# Designing a nanobody against a DUF3969 family protein

The target, a DUF3969 family protein from Eubacteriales: MFMNFLDNIISENEEKILLINIVGVLETLRKGNLSINEAEKFLFSPYFINKLKRGDCNYEIIDILERGCELEDIASLLPQNLEKNIMELKEQALKVIKKYPKFENKFWV

The starting nanobody, numbered sequentially along its chain: QVQLQESGGGLVQPGGSLRLSCAASGSSISKYMTGWYRQPPGKQREWVATILRSGSLQYADSVKGRFAISRDNAKNTVYLQMNDLKPEDTAVYYCNAVRGGRQSWGQGTQVTVSS

Modelled complex:
């Protein structure tokens, strides 16, 4: 299903799909069904972020991912702040999604 | 290894203001999550404010709206602007810097709010 994240240039539809996955990962983290370490392997990695930067990915997505890379430090030092930071980051991603056009085509068929 | 030195503490009247400085040496402060903690007389150290590497700001509820944390990368310094000070803000204030789970702490600066 998932588009090839590792393409050098990322389309507007792929950016919207990435944002939806970011929201899903953040909610799964908040519910305790995904560890921060797992989320770092999936989305919140400097390697992945650098690939997206080279592909001129929307800076608003880059900002969200870079903030996601700080969640481990928050969990370690300020665990009482973790849920609030996850929620704020999720809301940031949801606001960015609103800027994207409606999907016109089926993706899984 | 980053080393930290606080300054700017002192005696101030209730309602007054102070600005604390945390000067870093040995490494760039921009590489760290940095923050301020305080230890009131006879109490445990408590968190006050943090500035994340991204620049995101976090505050304890007791200081929201009165305190502001900031970072000046050119001066390698983190600041805590404290406004509308209250007697309960009396404490030794410490800065810290965190990277990779490792913490560095300053030696502290005394803030006393007294009529």
């Amino acid at each position: 299903m998932f588009m090839n994240f590792l393409d050098n240039i990322i389309s507007e539809n792929e950016e919207k799909i990435l944002l939806i996955n970011i929201v899903g990962v953040l909610e799964t983290l908040r519910k305790g069904n995904l560890s921060i370490n797992e989320a770092e392997k999936f989305l919140f990695s400097p390697y992945f972020i650098n690939k997206l930067k080279r592909g001129d990915c929307n800076y608003e997505i880059i900002d969200i991912l870079e903030r996601g890379c700080e969640l481990e430090d928050i969990a370690s030092l300020l665990p009482q702040n973790l849920e609030k930071n996850i929620m704020e980051l999720k809301e940031q991603a949801l606001k960015v999604i609103k800027k994207y056009p409606k999907f016109e085509n089926k993706f899984w068929v | 290894q980053v080393q930290l030195q606080e300054s700017g503490g002192g005696l101030v009247q209730p309602g007054g203001s102070l600005r604390l400085s945390c000067a870093a040496s040995g490494s760039s402060i921009s590489k760290y999550m940095t923050g301020w903690y305080r230890q009131p007389p006879g109490k445990q150290r408590e968190w006050v404010a943090t500035i994340l590497r991204s620049g995101s700001l976090q505050y304890a509820d007791s200081v929201k709206g009165r305190f502001a944390i900031s970072r000046d990368n050119a001066k390698n310094t983190v600041y805590l602007q404290m406004n509308d000070l209250k007697p309960e803000d009396t404490a030794v204030y410490y800065c810290n810097a965190v990277r990779g789970g490792r913490q560095s702490w300053g030696q502290g600066t005394q803030v006393t709010v007294s009529s």

All structures and binding effects here are computed predictions, and none is an experimental measurement.

## CDR2 and the base of CDR3

Trial 1 sets Gln58Arg against the running best, so far the starting design, and the predicted advantage goes to the running best by a wide margin. The binder's Gln58, in CDR2, hydrogen-bonds to the target's Asn85. With arginine, no reliable bound arrangement emerges. A neutral amide can both donate and accept hydrogen bonds, which a longer, charged arginine may be unable to imitate here.

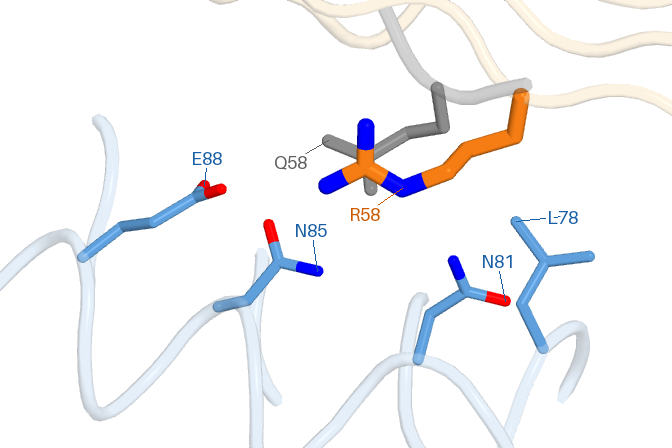
Gln58Arg near the target's Leu78, Asn81, Asn85 and Glu88, with the old side chain gray, the new one orange and target residues blue. Each close-up shows one of several predicted models, with close polar atoms joined by dashes; some don't hold up in repeat predictions, and the text doesn't count them.

Trial 2, Asn96Leu, probably binds more loosely than the running best, according to the prediction. The binder's Asn96, in CDR3, has no lasting contact with the target, yet the leucine variant cannot be placed with confidence. Contacts do not explain this result.

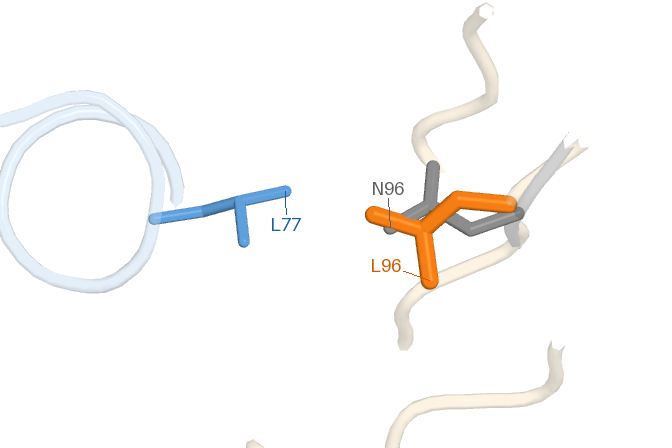
Asn96Leu, overlaid on the earlier design's pose, with the target's Leu77.

In trial 3, Thr50Arg/Leu52Tyr/Ser54Ala is predicted to be strongly detrimental to binding. All three positions are in CDR2: Thr50 rests against the target's Leu78, Leu52 against Glu70 and Ile74, and Ser54 hydrogen-bonds to Glu70. The variant's position on the target is uncertain. Added bulk and a lost hydroxyl could both matter, but no single change can be blamed.

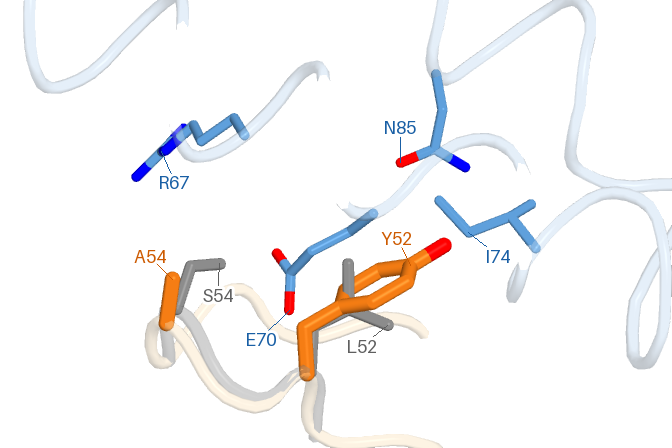
Leu52Tyr and Ser54Ala, overlaid on the earlier pose, near the target's Arg67, Glu70, Ile74 and Asn85.

Trial 4 compares Ser54Gly with the running best, and predicted binding is a tie. Serine's side-chain and backbone hydrogen bonds to the target's Glu70 give way to a backbone bond to Arg67. The binder's Arg53 loses its salt bridge to Asp73, and Trp47 leaves Asn81. Meanwhile, CDR3 meets Asp73 through Val98 and the backbones of Gly100 and Gly101, so gains may offset losses. Ser54 stays.

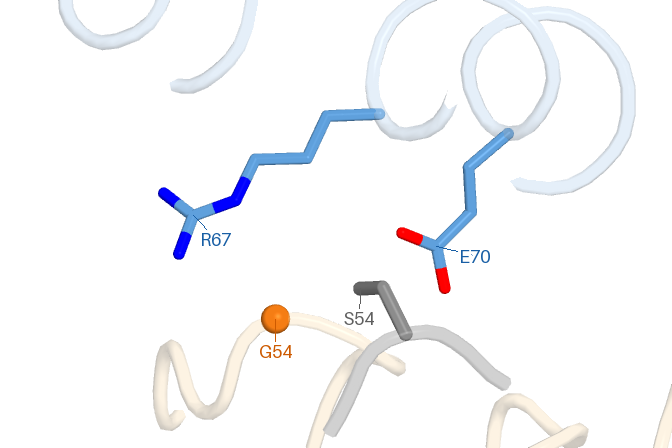
Ser54Gly beside the target's Arg67 and Glu70.

Trial 5, Gln58Ser, is expected to bind far more loosely than the running best. Serine is polar but may be too short to reach the target's Asn85, and no dependable pose is found. With both a longer and a shorter replacement faring badly, glutamine's particular reach and amide group appear to matter.

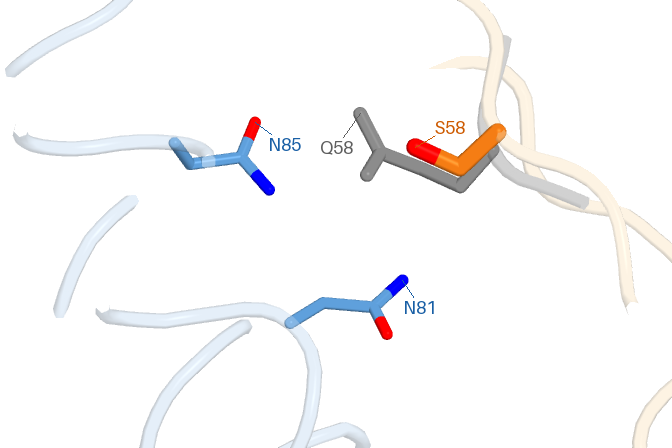
Gln58Ser with the target's Asn81 and Asn85.

For binding the target, trial 6's Leu52Pro is predicted to be very harmful. Leucine lies against the target's Glu70 and Ile74, whereas the proline variant has no convincing placement. Proline offers less nonpolar reach and constrains the backbone, which could also disturb the neighbouring CDR2 bonds to Glu70.

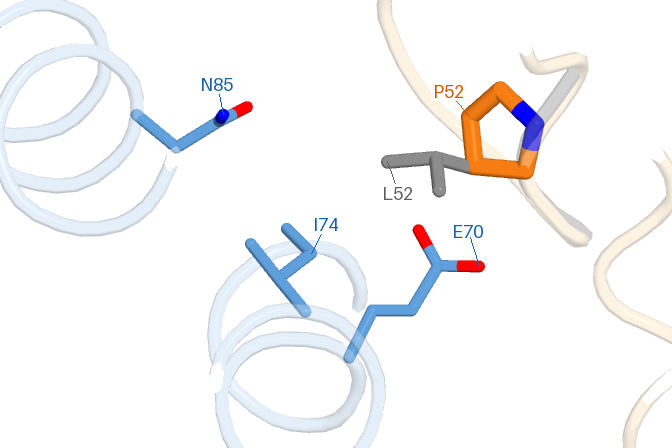
Leu52Pro, overlaid on the earlier pose, near the target's Glu70, Ile74 and Asn85.

Trial 7 tests Leu52Ile/Arg53Gly/Ser54Tyr, and the running best has the predicted advantage. The original three binder residues all touch the target's Glu70, and Arg53 also forms a salt bridge with Asp73. Glycine cannot supply that charge, but the variant's pose is unreliable and the changes cannot be judged separately.

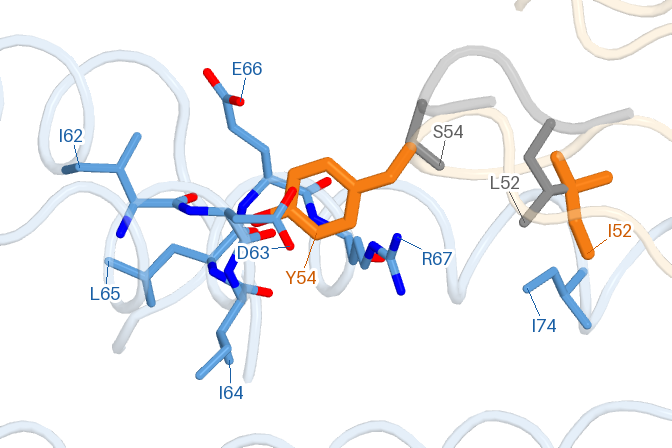
Ser54Tyr and Leu52Ile, overlaid on the earlier pose, with target residues including Glu66, Arg67 and Ile74.

Trial 8, Ser54Asn, is probably indistinguishable from the running best in predicted binding. Asparagine leans on the target's Arg67 instead of bonding to Glu70. The binder's Leu52 loses Ile74 and Arg53 loses its salt bridge, while Val98, Gly100 and Gly101 engage Asp73 as in trial 4. This looks like another even exchange, and the starting design remains the running best.

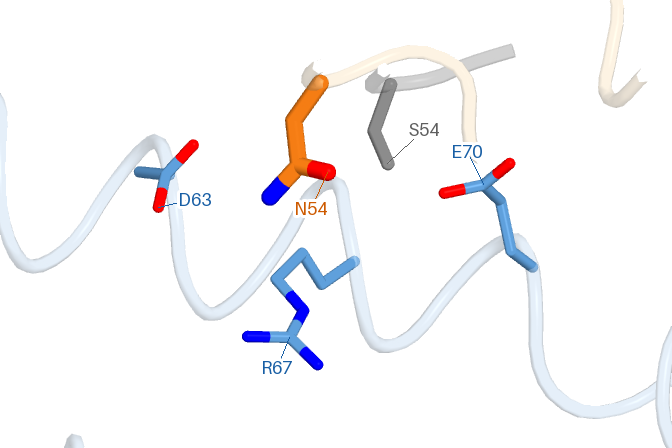
Ser54Asn near the target's Asp63, Arg67 and Glu70.

## The CDR3 loop and the CDR2 edge

As far as predicted binding goes, trial 9's Gly100Lys is beneficial. Neither glycine nor lysine at this CDR3 position touches the target consistently, so contacts offer no explanation. Lysine might restrict the loop or complement the target's nearby acidic surface from a distance, but both ideas are speculation. The variant becomes the running best.

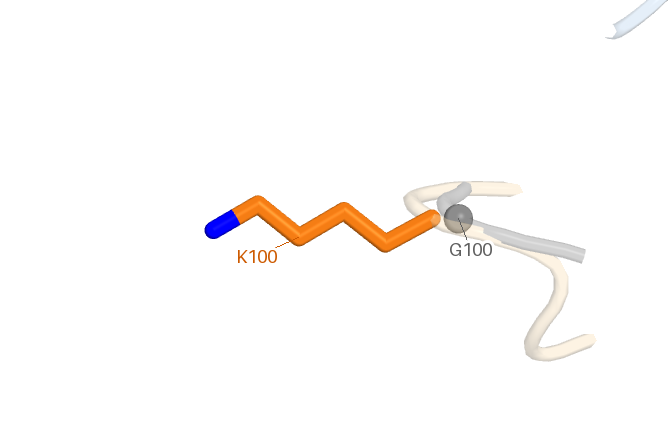
Gly100Lys, with no target residue close enough to be drawn.

Trial 10 weighs Ser56Arg against the new running best, and predicted binding favors the running best. The binder's Ser56, in CDR2, only grazes the target's Arg67. Arginine adds a hydrogen bond to Asn85 and a salt bridge to Glu88, and the binder's Gln103 reaches Leu77. However, the new side chain also presses against Arg67, bringing positive charges together. That repulsion may outweigh the added contacts.

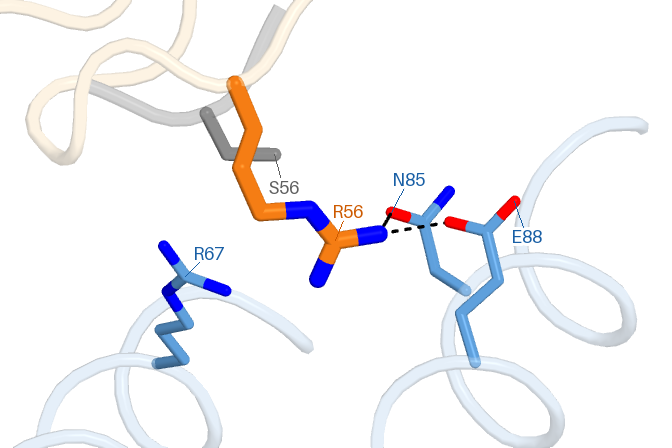
Ser56Arg among the target's Arg67, Asn85 and Glu88.

Trial 11, Ser54Ile, is likely looser than the running best in the prediction. Isoleucine keeps the backbone bond to the target's Glu70 but replaces the hydroxyl's bond with nonpolar contact. Losing the hydroxyl cannot be the whole explanation, since glycine and asparagine tied. A branched hydrocarbon against the carboxylate, with no compensating contacts elsewhere, may be the difficulty.

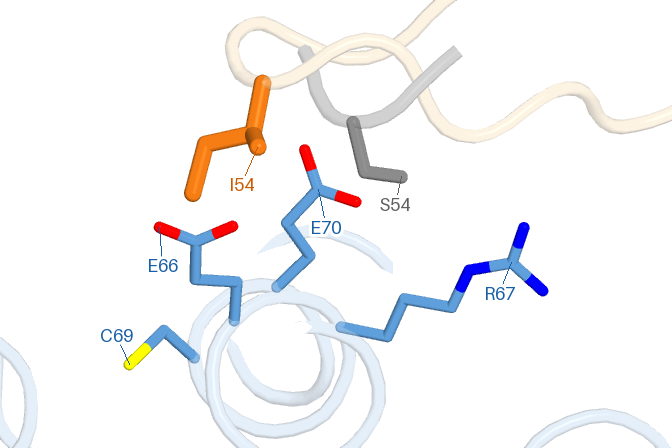
Ser54Ile near the target's Glu66, Arg67, Cys69 and Glu70.

## Around Asp73 and Leu77, with the neighbouring CDR2

In trial 12, Met33Ile is predicted to benefit binding. In the running best, this CDR1 methionine touches the target's Asp73, Leu77 and Leu78. Isoleucine retains Asp73 and Leu77, and the binder's Gln58 now meets Leu78, although Arg53 no longer lies against Glu70. A shorter, less flexible hydrophobic side chain may fit this patch more economically. Ile33 is carried forward alongside Lys100.

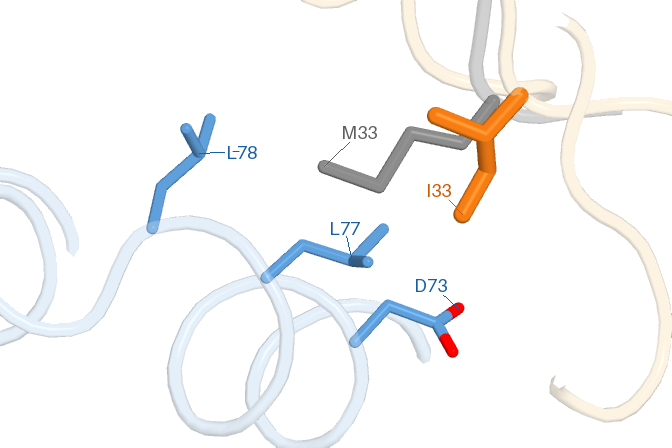
Met33Ile against the target's Asp73, Leu77 and Leu78.

Trial 13 pits Ser56Ile against the running best, which keeps the predicted advantage. Serine here just brushes the target's Glu70 and Asn85, while isoleucine settles against Arg67. Trading a small polar group for hydrocarbon beside a charged residue may bring little reward, though the contacts show no clear cause for the loss.

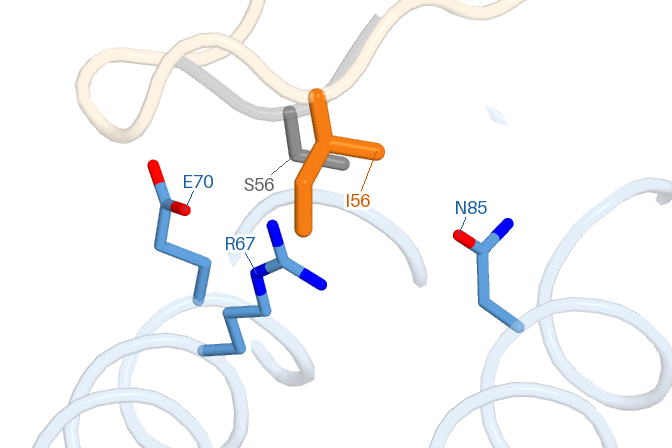
Ser56Ile with the target's Arg67, Glu70 and Asn85.

Trial 14, Thr50Ser/Val98Tyr/Gly101His, is expected to bind more tightly than the running best. In CDR2, the smaller Ser50 nearly lets go of the target's Leu78. In CDR3, Tyr98 keeps valine's contact with Leu77, extends over Asp73 and hydrogen-bonds to Ser76. His101 bonds to Glu72 and Ser76, where glycine had no stable contact, and the binder's Gln103 joins in at Leu77.

Rings carrying polar groups plausibly suit this mixture of exposed leucine and hydrogen-bonding partners. Still, none of these changes is tested alone, so the credit belongs to the set. All three enter the running best.

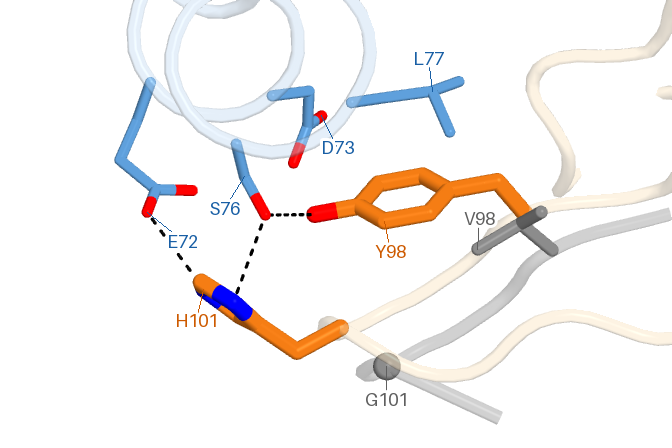
Val98Tyr and Gly101His beside the target's Glu72, Asp73, Ser76 and Leu77.

For predicted binding, trial 15's Ile33Asn is detrimental. Asparagine hydrogen-bonds to the target's Asp73 but gives up isoleucine's packing against Asp73 and Leu77, and the binder's Gln103 also loses Leu77. Together with trial 12, this suggests that compact nonpolar contact is worth more here than a polar bond. Ile33 stays.

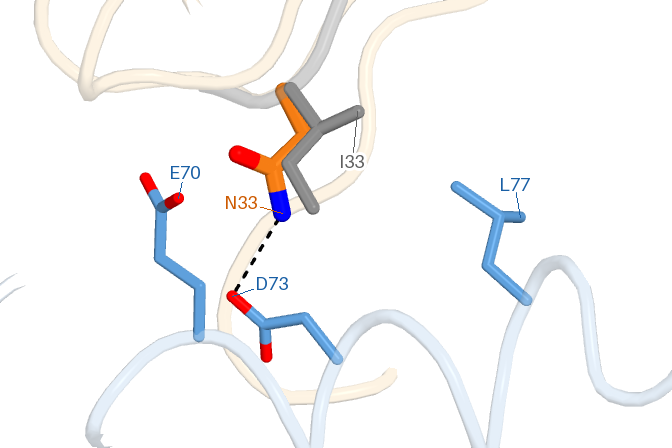
Ile33Asn near the target's Glu70, Asp73 and Leu77.

## CDR2 facing Arg67 and Glu70

Trial 16 tries Ser56Ile on the updated running best, and the prediction is a tie. Serine skims the target's Arg67 and Asn85, and isoleucine again rests on Arg67. The binder's Arg53 regains packing against Glu70, while Gln58 loses Leu78. The contrast with trial 13 suggests that a change's cost depends on the rest of the binder. Ser56 is retained.

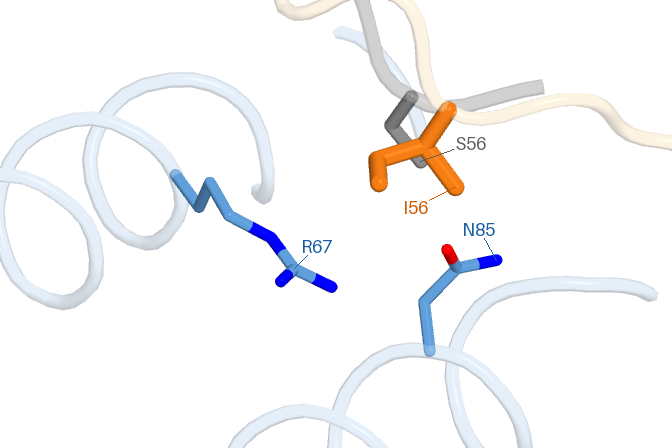
Ser56Ile beside the target's Arg67 and Asn85.

Trial 17, Ser50Ile/Arg53Tyr/Ser54Tyr, is predicted to be much looser than the running best. Ile50 makes fuller contact with the target's Leu78, Tyr53 lies against Asp73, and Tyr54 covers Glu66 and Glu70. Both backbone bonds to Glu70 survive, and the binder's Ser56 adds a hydrogen bond to it. However, Arg53's salt bridge, Ser54's side-chain bond and Gln103's contact with Leu77 disappear. Replacing charged and small polar groups with rings over an acidic surface may be costly, though the individual effects are unresolved.

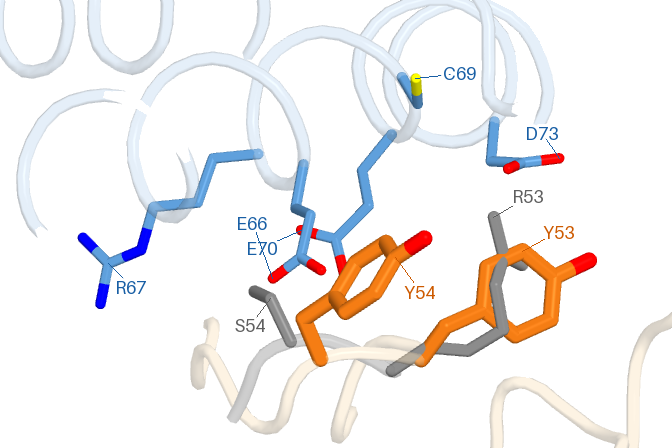
Ser54Tyr and Arg53Tyr with the target's Glu66, Arg67, Cys69, Glu70 and Asp73.

As far as predicted binding goes, trial 18's Ser54Tyr is neutral. Tyrosine gives up serine's bonds to the target's Glu70, spreads across Glu66, Arg67 and Glu70, and makes a backbone bond to Arg67. Since this change is tolerated alone, trial 17's loss probably involves Ser50Ile, Arg53Tyr or the combination. The running best is unchanged.

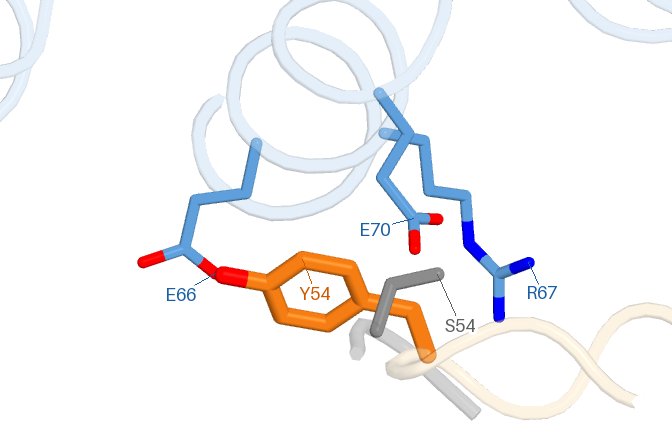
Ser54Tyr against the target's Glu66, Arg67 and Glu70.

## The whole interface

The overall best is the design from trial 14, carrying Met33Ile/Thr50Ser/Val98Tyr/Gly100Lys/Gly101His. It is predicted to bind far better than the starting nanobody, and its interface is modelled with confidence.

Its sequence: QVQLQESGGGLVQPGGSLRLSCAASGSSISKYITGWYRQPPGKQREWVASILRSGSLQYADSVKGRFAISRDNAKNTVYLQMNDLKPEDTAVYYCNAYRKHRQSWGQGTQVTVSS

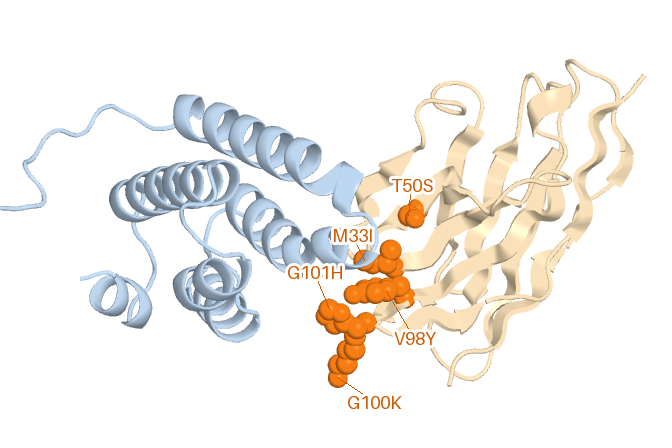
The final complex, with the target pale blue, the binder pale orange and side chains that differ from the start as orange spheres.

The predictions favor a binder that covers the target's Leu77 and Leu78 while meeting the polar helical surface around them. At Leu77, that means a compact hydrophobe at binder position 33, supported by Tyr98 and Gln103. The polar rings of Tyr98 and His101 reach Ser76, with His101 also bonding to Glu72, although their benefit is seen only together with Ser50. Lys100 is favored without a direct contact. Framework Trp47 covers Leu78 and Asn81, while Lys64 remains near the target's like-charged Lys84; neither binder position was varied.

In CDR2, the predictions favor keeping Leu52 against Glu70 and Ile74, and Gln58 for its contact with Leu78 and its amide bonds to Asn81 and Asn85. Arg53 supplies a positive partner for Asp73, though it was never changed alone. Position 54 accepts serine, glycine, asparagine or tyrosine, and nothing tried at 56 improves on serine.

The changes to avoid, on these predictions, are asparagine at 33, proline at 52, isoleucine at 54, arginine at 56 beside the target's Arg67, arginine or serine at 58, and leucine at 96. Combined replacements across positions 50 to 54 are also disfavored, even when they add contacts.